A minibinder against a Bacteroidota group 2 glycosyltransferase, edit by edit

The starting design is a 63-residue minibinder with four helices, modelled against a group 2 family glycosyltransferase from Bacteroidota. Every structure and outcome here comes from prediction, and none has been measured.

Target sequence, possibly one domain of the protein: MISVCIATYNGEKYIHEQLQSIREQLSEFDEIIISDHGSTDNTIQVIKEINDNRIKILHNNKKSSSKIYSSSHINTSINFENAIKNSKGDYIFLSDQDDIWIHSKVEKMIKKLNEGKTTLVMSNFSVINTNNELIKERFFINNPISNYEITNLIKMPFHGCCIAFRKELLKKVLPFPKNLLLHDNWIGFLAKGHIKYIDEPLILYRRHHNNVSSEKGRSRNPLWYKIYYRIVFYFKYISRLYF

Starting binder: MDLFEKLKSGDFTPREKAAVLVYALEAYEPDDPDGPDDVREIYRREFPPELAERAYRALFGPD

Backbone model:
């Protein structure tokens, strides 16, 4: 049994296309759990009009209380936790509201999850624009996941839209720590020693902004903030592993 | 090859190692979906081209 966990907020434009690419790969026994964070557009109506009984819509009213982190990042983690903790599947897939699943994604990821002691699989991805035109065929040149934890902590290589994992990982993953910034890396790090990578694009990742500004500087966040949240993340991760 | 092993074996100066690490920290943004290519262009504008290119290849180039 497969659970697909989707976080939604004002996704009316792309959610139908995303859901069609998911639904085509699922059986009648599988489920799609959508946690919506108070969409004000037609997102919920579009989902309901699909009229698929495998879809369960959850309404998430929780808000971030963090004064340090962006509320949008924390709200994303809260939203995914709400979907994940209500899932019943043996295999859990994470999805954004605005991508496209490549046809073989479910088959290939499930096959890999059934090999040995694997608990989490991550794939490569392609990048498309808002008009579905290919920008980049393969995002990763090499396996982005390192055997060295320090390398992973620096690079933060886990992309939620590219991961699937076995439900046994939930014993370590849930509950999410308070004010969790990076839910995908939280899940990925806790799968330590049981991770496989598929060097094949299995989703089309939609990029929403134009590459038109020459005024784009370095990252919007200062370096001390990037060091700070990595230290906090690593402390919570070590605490979860050993205490 | 892991980044740590590349930096150890690749004849990087201390300045180049520092540039690679700063580049890696800047390349990941929790709420910014822009890939390494956007950061590559910024680095080419602000840093010597050879330094920017070498840092990019260490992080994202072929092994």
């Amino acid at each position: 049994m497969i659970s697909v966990c989707i976080a939604t907020y004002n996704g009316e434009k792309y959610i139908h296309e995303q859901l069609q690419s998911i639904r085509e790969q699922l059986s009648e026994f599988d489920e799609i759990i959508i946690s919506d964070h108070g969409s004000t557009d037609n997102t919920i109506q579009v989902i309901k009009e699909i009229n698929d009984n495998r879809i369960k819509i959850l309404h998430n009213n929780k808000k971030s209380s963090s004064k340090i982190y962006s509320s949008s990042h924390i709200n994303t983690s809260i939203n995914f936790e709400n979907a994940i903790k209500n899932s019943k599947g043996d295999y859990i897939f994470l999805s954004d509201q605005d991508d496209i699943w490549i046809h073989s994604k479910v088959e290939k990821m499930i096959k890999k999850l059934n090999e040995g002691k694997t608990t989490l699989v991550m794939s490569n991805f392609s990048v498309i624009n808002t008009n579905n035109e290919l920008i980049k065929e393969r995002f990763f040149i090499n396996n982005p996941i390192s055997n060295y934890e320090i390398t992973n902590l620096i690079k933060m290589p886990f992309h939620g839209c590219c991961i699937a994992f076995r439900k046994e990982l939930l014993k370590k993953v849930l509950p999410f720590p308070k004010n969790l910034l990076l839910h995908d890396n939280w899940i990925g790090f806790l799968a330590k020693g049981h991770i496989k990578y598929i060097d094949e694009p299995l989703i089309l990742y939609r990029r929403h902004h134009n590459n038109v500004s020459s005024e784009k500087g370095r990252s919007r966040n200062p370096l001390w903030y990037k060091i700070y949240y990595r230290i906090v993340f690593y402390f919570k991760y070590i605490s979860r592993l050993y205490f | 090859m892991d980044l740590f092993e590349k930096l150890k074996s690749g004849d990087f100066t201390p300045r180049e190692k520092a540039a690679v690490l700063v580049y890696a920290l800047e390349a990941y943004e929790p709420d910014d979906p822009d890939g390494p290519d956007d950061v590559r262009e910024i680095y080419r504008r602000e840093f010597p081209p050879e330094l920017a290119e070498r840092a990019y290849r260490a992080l994202f180039g072929p092994d």

Below, residues numbered up to 63 belong to the binder, and higher numbers to the target. Near the binder's N terminus, D2 hydrogen-bonds to S146 and T151, and E5 to Y148. On helix 2, L25 rests against L223 and R230, while the backbone of E26 bonds to K226. In the long loop that follows, Y28 meets M156 and L182, E29 bonds to N221 and pairs with K226, P30 lies against H73 and L182, P33 touches Y205, and D34 forms a salt bridge with K216. D37 on helix 3 pairs with K136, and the tail settles beside I141 and N142.

Trial 1 changes I to G at position 42 and scores below the starting design, which remains the current lead. I42, on helix 3, has no lasting contact with the target, yet the variant cannot be placed with confidence. Glycine is flexible and forms helices poorly, so the cost may lie in the binder's own fold.

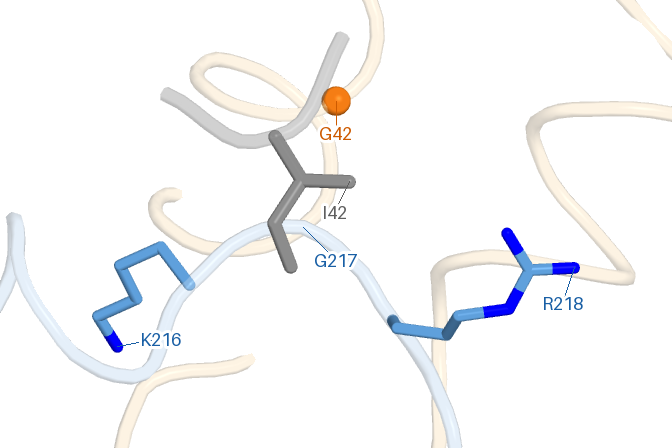
I to G at position 42 near target K216, G217 and R218, with the old side chain gray, the new one orange and target residues blue. Dashes in these pictures mark polar contacts in a single prediction; the text follows the consensus of the predictions, so the two can differ.

Trial 2 makes two edits, L to I at position 25 and D to R at position 38, and the pair is predicted to strengthen binding. Both enter the current lead. The binder shifts, and I25 keeps L223 while exchanging R230 for I154 and K226, a pleasing fit for a nonpolar side chain, since even lysine has a greasy stem. On helix 3, D38 only grazed N211 and K216, and R38 finds no regular partner in this model. L59 and F60 now reach K155, while the hydrogen bonds from D2 to S146 and E5 to Y148 disappear. With so much moving, neither edit can take the credit alone.

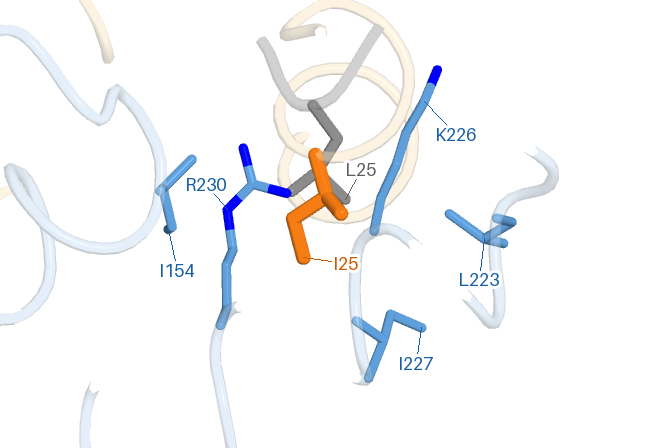
L to I at position 25, with target I154, L223, K226, I227 and R230.

Trial 3, I to W at position 25 with F to H at position 60, scores far below the current lead and is dropped. I25 lay among I154, L223 and K226, and F60 on helix 4 against K155; the variant has no reliable placement. Tryptophan may be too bulky, or the more polar histidine may poorly replace phenylalanine, or both.

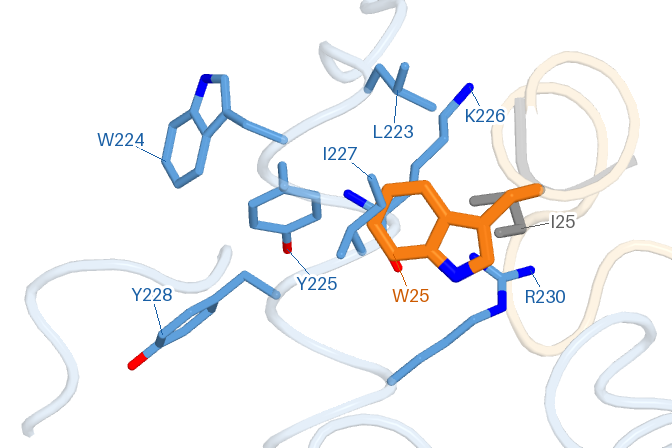
I to W at position 25, laid onto the earlier design's pose, with target residues L223 through Y228 and R230.

In trial 4, L to M at position 21 and D to T at position 31 are together predicted to weaken binding, so neither is kept. L21 on helix 2 merely brushed I154, as the loop residue D31 did H73. The variant's position on the target is uncertain, and such faint original contacts do not explain the loss.

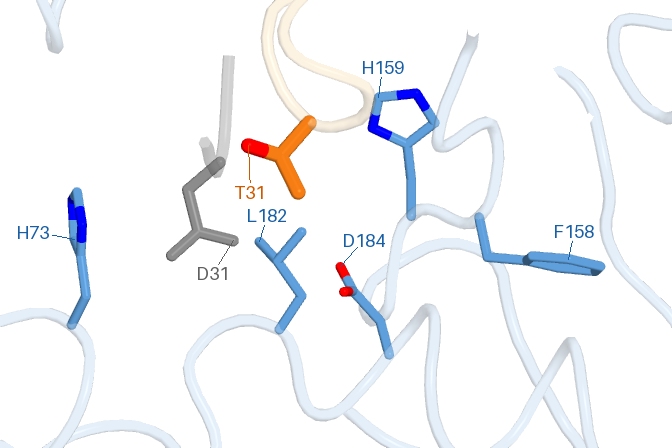
D to T at position 31, laid onto the earlier design's pose, with target H73, F158, H159, L182 and D184.

Trial 5 changes L to S at position 3 and scores far below the current lead, which stands. L3 on helix 1 leaned against T151, and with serine no dependable complex emerges. A small polar side chain offers little nonpolar surface, so it may give up both that contact and some packing within the binder.

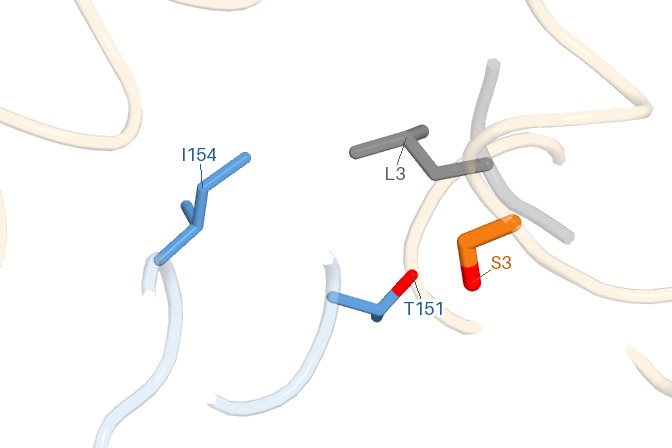
L to S at position 3, laid onto the earlier design's pose, with target T151 and I154.

Trial 6 combines E to D at position 29 with P to I at position 33. It is predicted to strengthen binding greatly and becomes the current lead. D29 preserves the N221 hydrogen bond and K226 salt bridge of E29, and adds bonds to S219 and the backbone of N221. The shorter acid seems to fit this polar site more snugly. P33 touched F125 and Y205, whereas I33 also reaches F139 and H159, spreading its branched hydrocarbon across a cluster of aromatic rings. Nearby, the Y28 backbone gains a bond to R230 and D31 one to N221, though F60 leaves K155. Both edits look useful, but their shares cannot be separated.

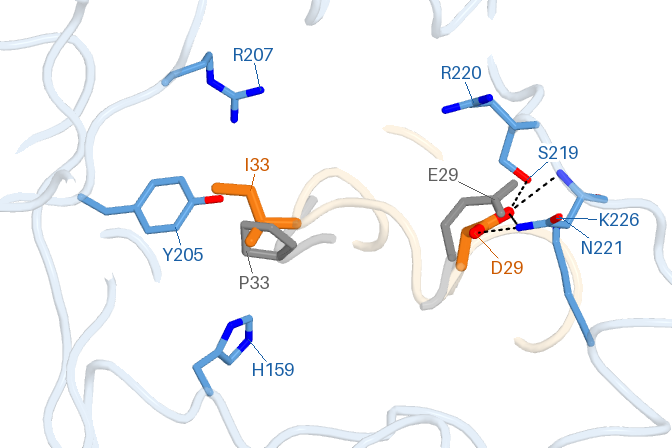
E to D at position 29 and P to I at position 33, with target H159, Y205, R207, S219, R220, N221 and K226.

With V to I at position 22, trial 7 scores level with the current lead and is not adopted. Either side chain on helix 2 only skims L223, so the extra carbon appears to find nothing to fill.

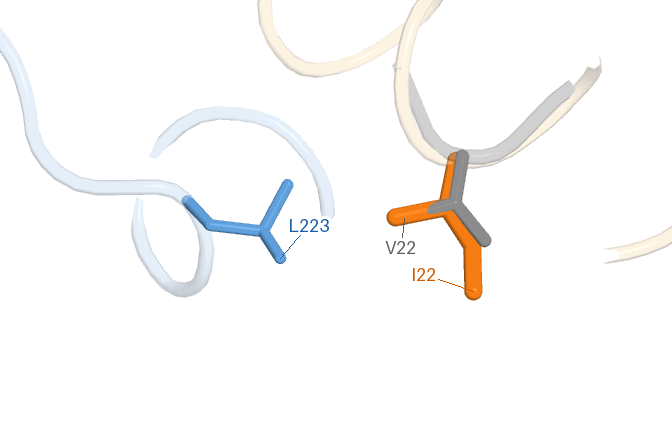
V to I at position 22, with target L223.

Trial 8, L to F at position 3 plus D to N at position 34, scores below the current lead and is set aside. L3 only brushes T151 in this pose, and F3 makes similarly light contact with T151 and I154. D34, by now paired with R207, loses that salt bridge on becoming neutral asparagine. New contacts from D29 to the R220 backbone and from P30 to Y225 do not compensate. The missing charge is a plausible cause, though phenylalanine may contribute.

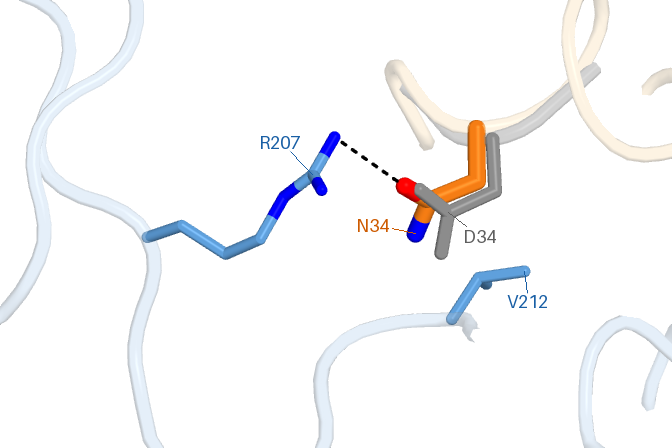
D to N at position 34, with target R207 and V212.

Trial 9 pairs D to N at position 34 with E to N at position 41, and predicted binding weakens sharply. The current lead is unchanged. N34 abandons R207 for E215, and on helix 3, N41 just grazes E215 where E41 had rested on G217. Removing two negative charges beside a surface rich in arginine and lysine probably costs attraction, although neither edit is tested alone.

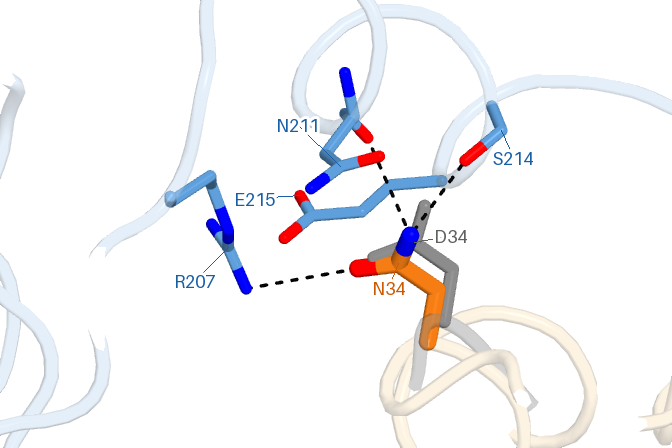
D to N at position 34, with target R207, N211, S214 and E215.

Trial 10 changes R to K at position 38 and scores below the current lead, so arginine stays. In the lead's present pose, R38 lies along G217, R218 and S219. Lysine holds none of these, and D29 also loses its bond to the N221 backbone. Since both side chains are positive, the difference probably comes from arginine's broad, flat tip and richer hydrogen bonding.

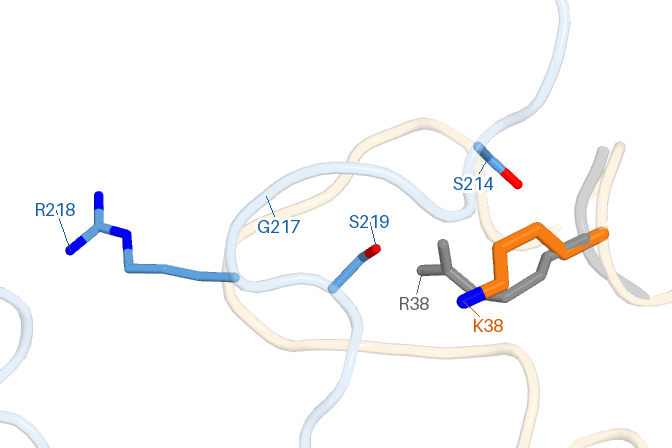
R to K at position 38, with target S214, G217, R218 and S219.

In trial 11, E to D at position 26 and L to F at position 59 leave predicted binding about the same, and are not carried forward. D26 retains the backbone bond to K226, adds a salt bridge to it and touches L223, while the I25 backbone gains a bond to R230. F59 still rests on K155 but lacks the backbone bond L59 made there. The edits may offset each other, or each may matter little.

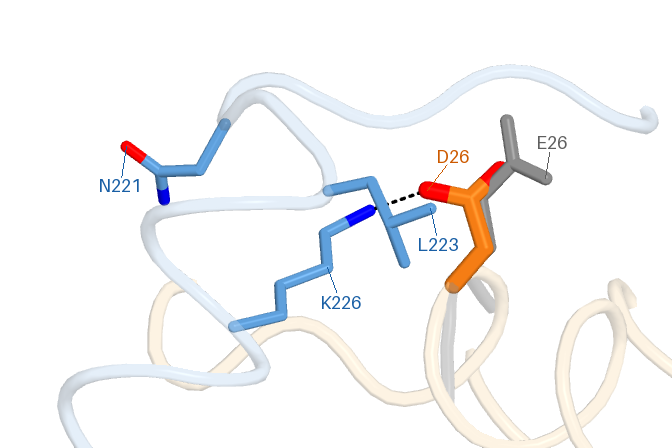
E to D at position 26, with target N221, L223 and K226.

Trial 12, A to V at position 58, scores above the current lead and replaces it. Neither residue on helix 4 keeps contact with the target. The gains appear elsewhere, as D2 meets I150 and the L3 backbone bonds to T151. Valine might adjust how the binder's helices sit together, but the contacts do not establish a mechanism.

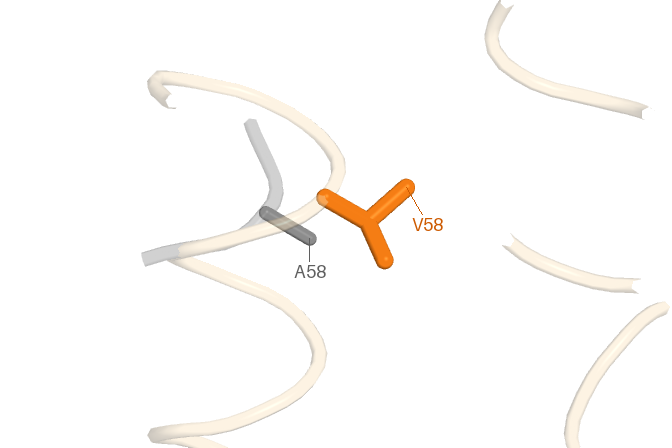
A to V at position 58, with no target residue close enough to draw.

Changing E to D at position 41 in trial 13 makes no real difference to predicted binding, and glutamate is retained. E41 now lies against K216, which the shorter D41 fails to hold, while E26 gains a salt bridge to K226. That particular K216 contact seems dispensable when the acid's charge is preserved.

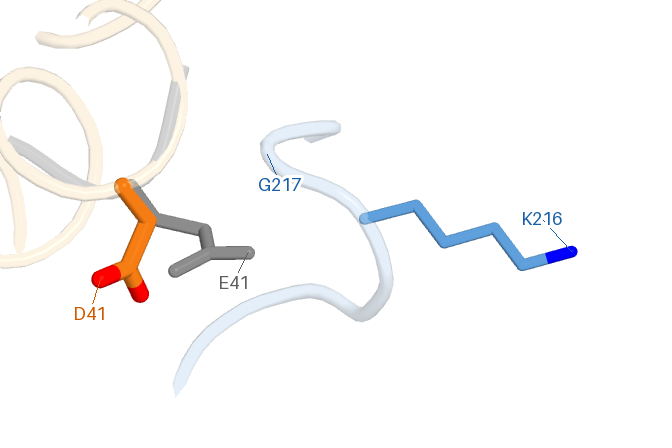
E to D at position 41, with target K216 and G217.

Trial 14 brings D to P at position 29 and I to T at position 42, and scores far below the current lead. Both are discarded. Proline has neither charge nor a side chain able to hydrogen-bond, and it leaves S219, N221 and K226 for M156 and L182. T42 loses the touch I42 had on G217. Contacts rearrange elsewhere too, with P30 leaving L181 and D2 bonding to S146 and T151. Losing the D29 network is a likely cause, but position 42 was also sensitive in trial 1.

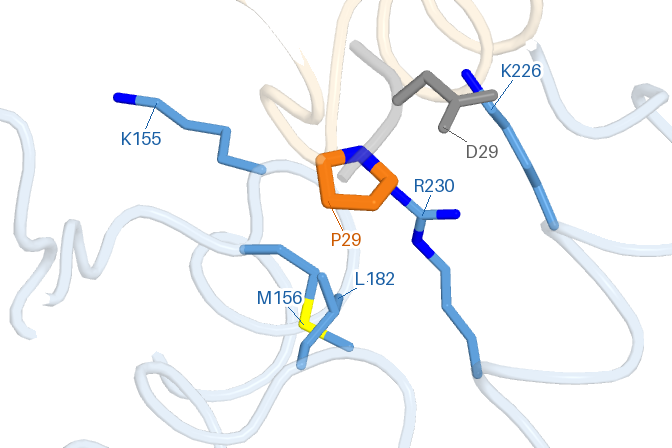
D to P at position 29, with the old binder laid onto the new pose, and target K155, M156, L182, K226 and R230.

Trial 15, D to E at position 31, scores on a par with the current lead, which stays. E31 still lies against H73 but gives up the hydrogen bonds D31 made to H73 and N221, suggesting that those bonds add little.

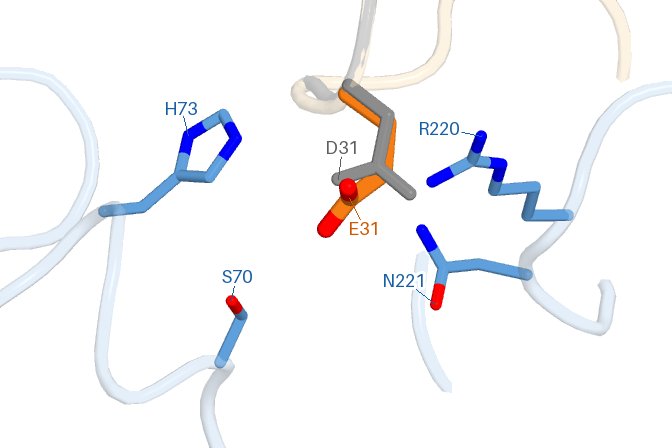
D to E at position 31, with target S70, H73, R220 and N221.

Trial 16 joins E to L at position 26 with D to E at position 34. The pair is predicted to weaken binding substantially and is not kept. L26 maintains the backbone bond to K226 and touches L223, but removes an acid beside that lysine. E34, although still negative, loses R207 and only skims F139. The loop's contacts shift as well: Y28 trades K155 and R230 for M156, K226 and Y229, and P30 leaves L182. Length may matter as much as charge at position 34, though leucine could share the blame.

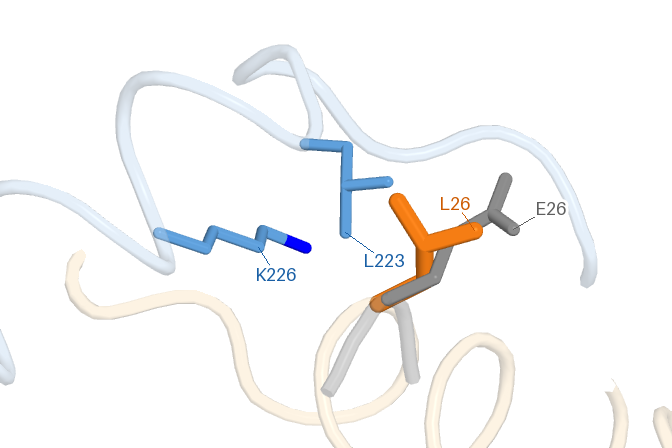
E to L at position 26, with target L223 and K226.

The best design overall is the one from trial 12. It carries I25, D29, I33, R38 and V58, scores far above the start, and has a confidently predicted interface.

Final binder: MDLFEKLKSGDFTPREKAAVLVYAIEAYDPDDIDGPDRVREIYRREFPPELAERAYRVLFGPD

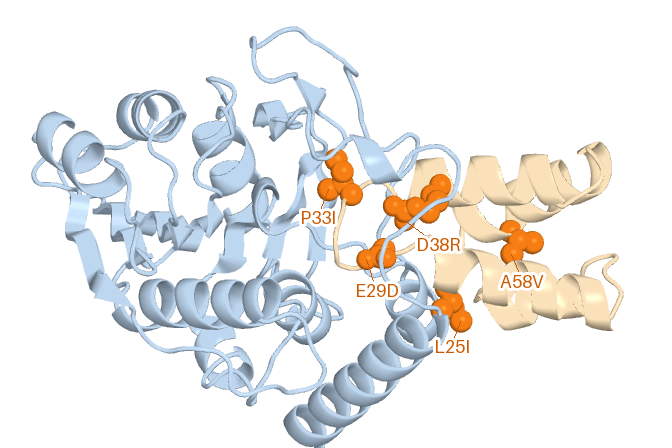
The whole final complex, with the target pale blue, the binder pale orange and side chains that differ from the start as orange spheres.

For this target, the predictions favor an interface centered on the binder's long loop. Position 29 suits a short acid that reaches S219, N221 and K226, and position 33 a branched nonpolar side chain against F125, F139, H159 and Y205. Position 34 appears to want aspartate for R207, since every variant replacing it loses that salt bridge and scores lower, though always alongside another edit. Around the loop, the models favor isoleucine at 25 against I154 and L223, arginine at 38 along G217 to S219, leucine at 3 beside T151, isoleucine at 42, and valine at 58 away from the interface.

Conservative swaps at 22, 31 and 41 are tolerated without gain. The predictions argue against serine at 3, lysine at 38 and glycine at 42. Less certainly, because the evidence comes from paired edits, they also discourage tryptophan at 25, proline at 29 and removing the acids that face the target's lysines and arginines.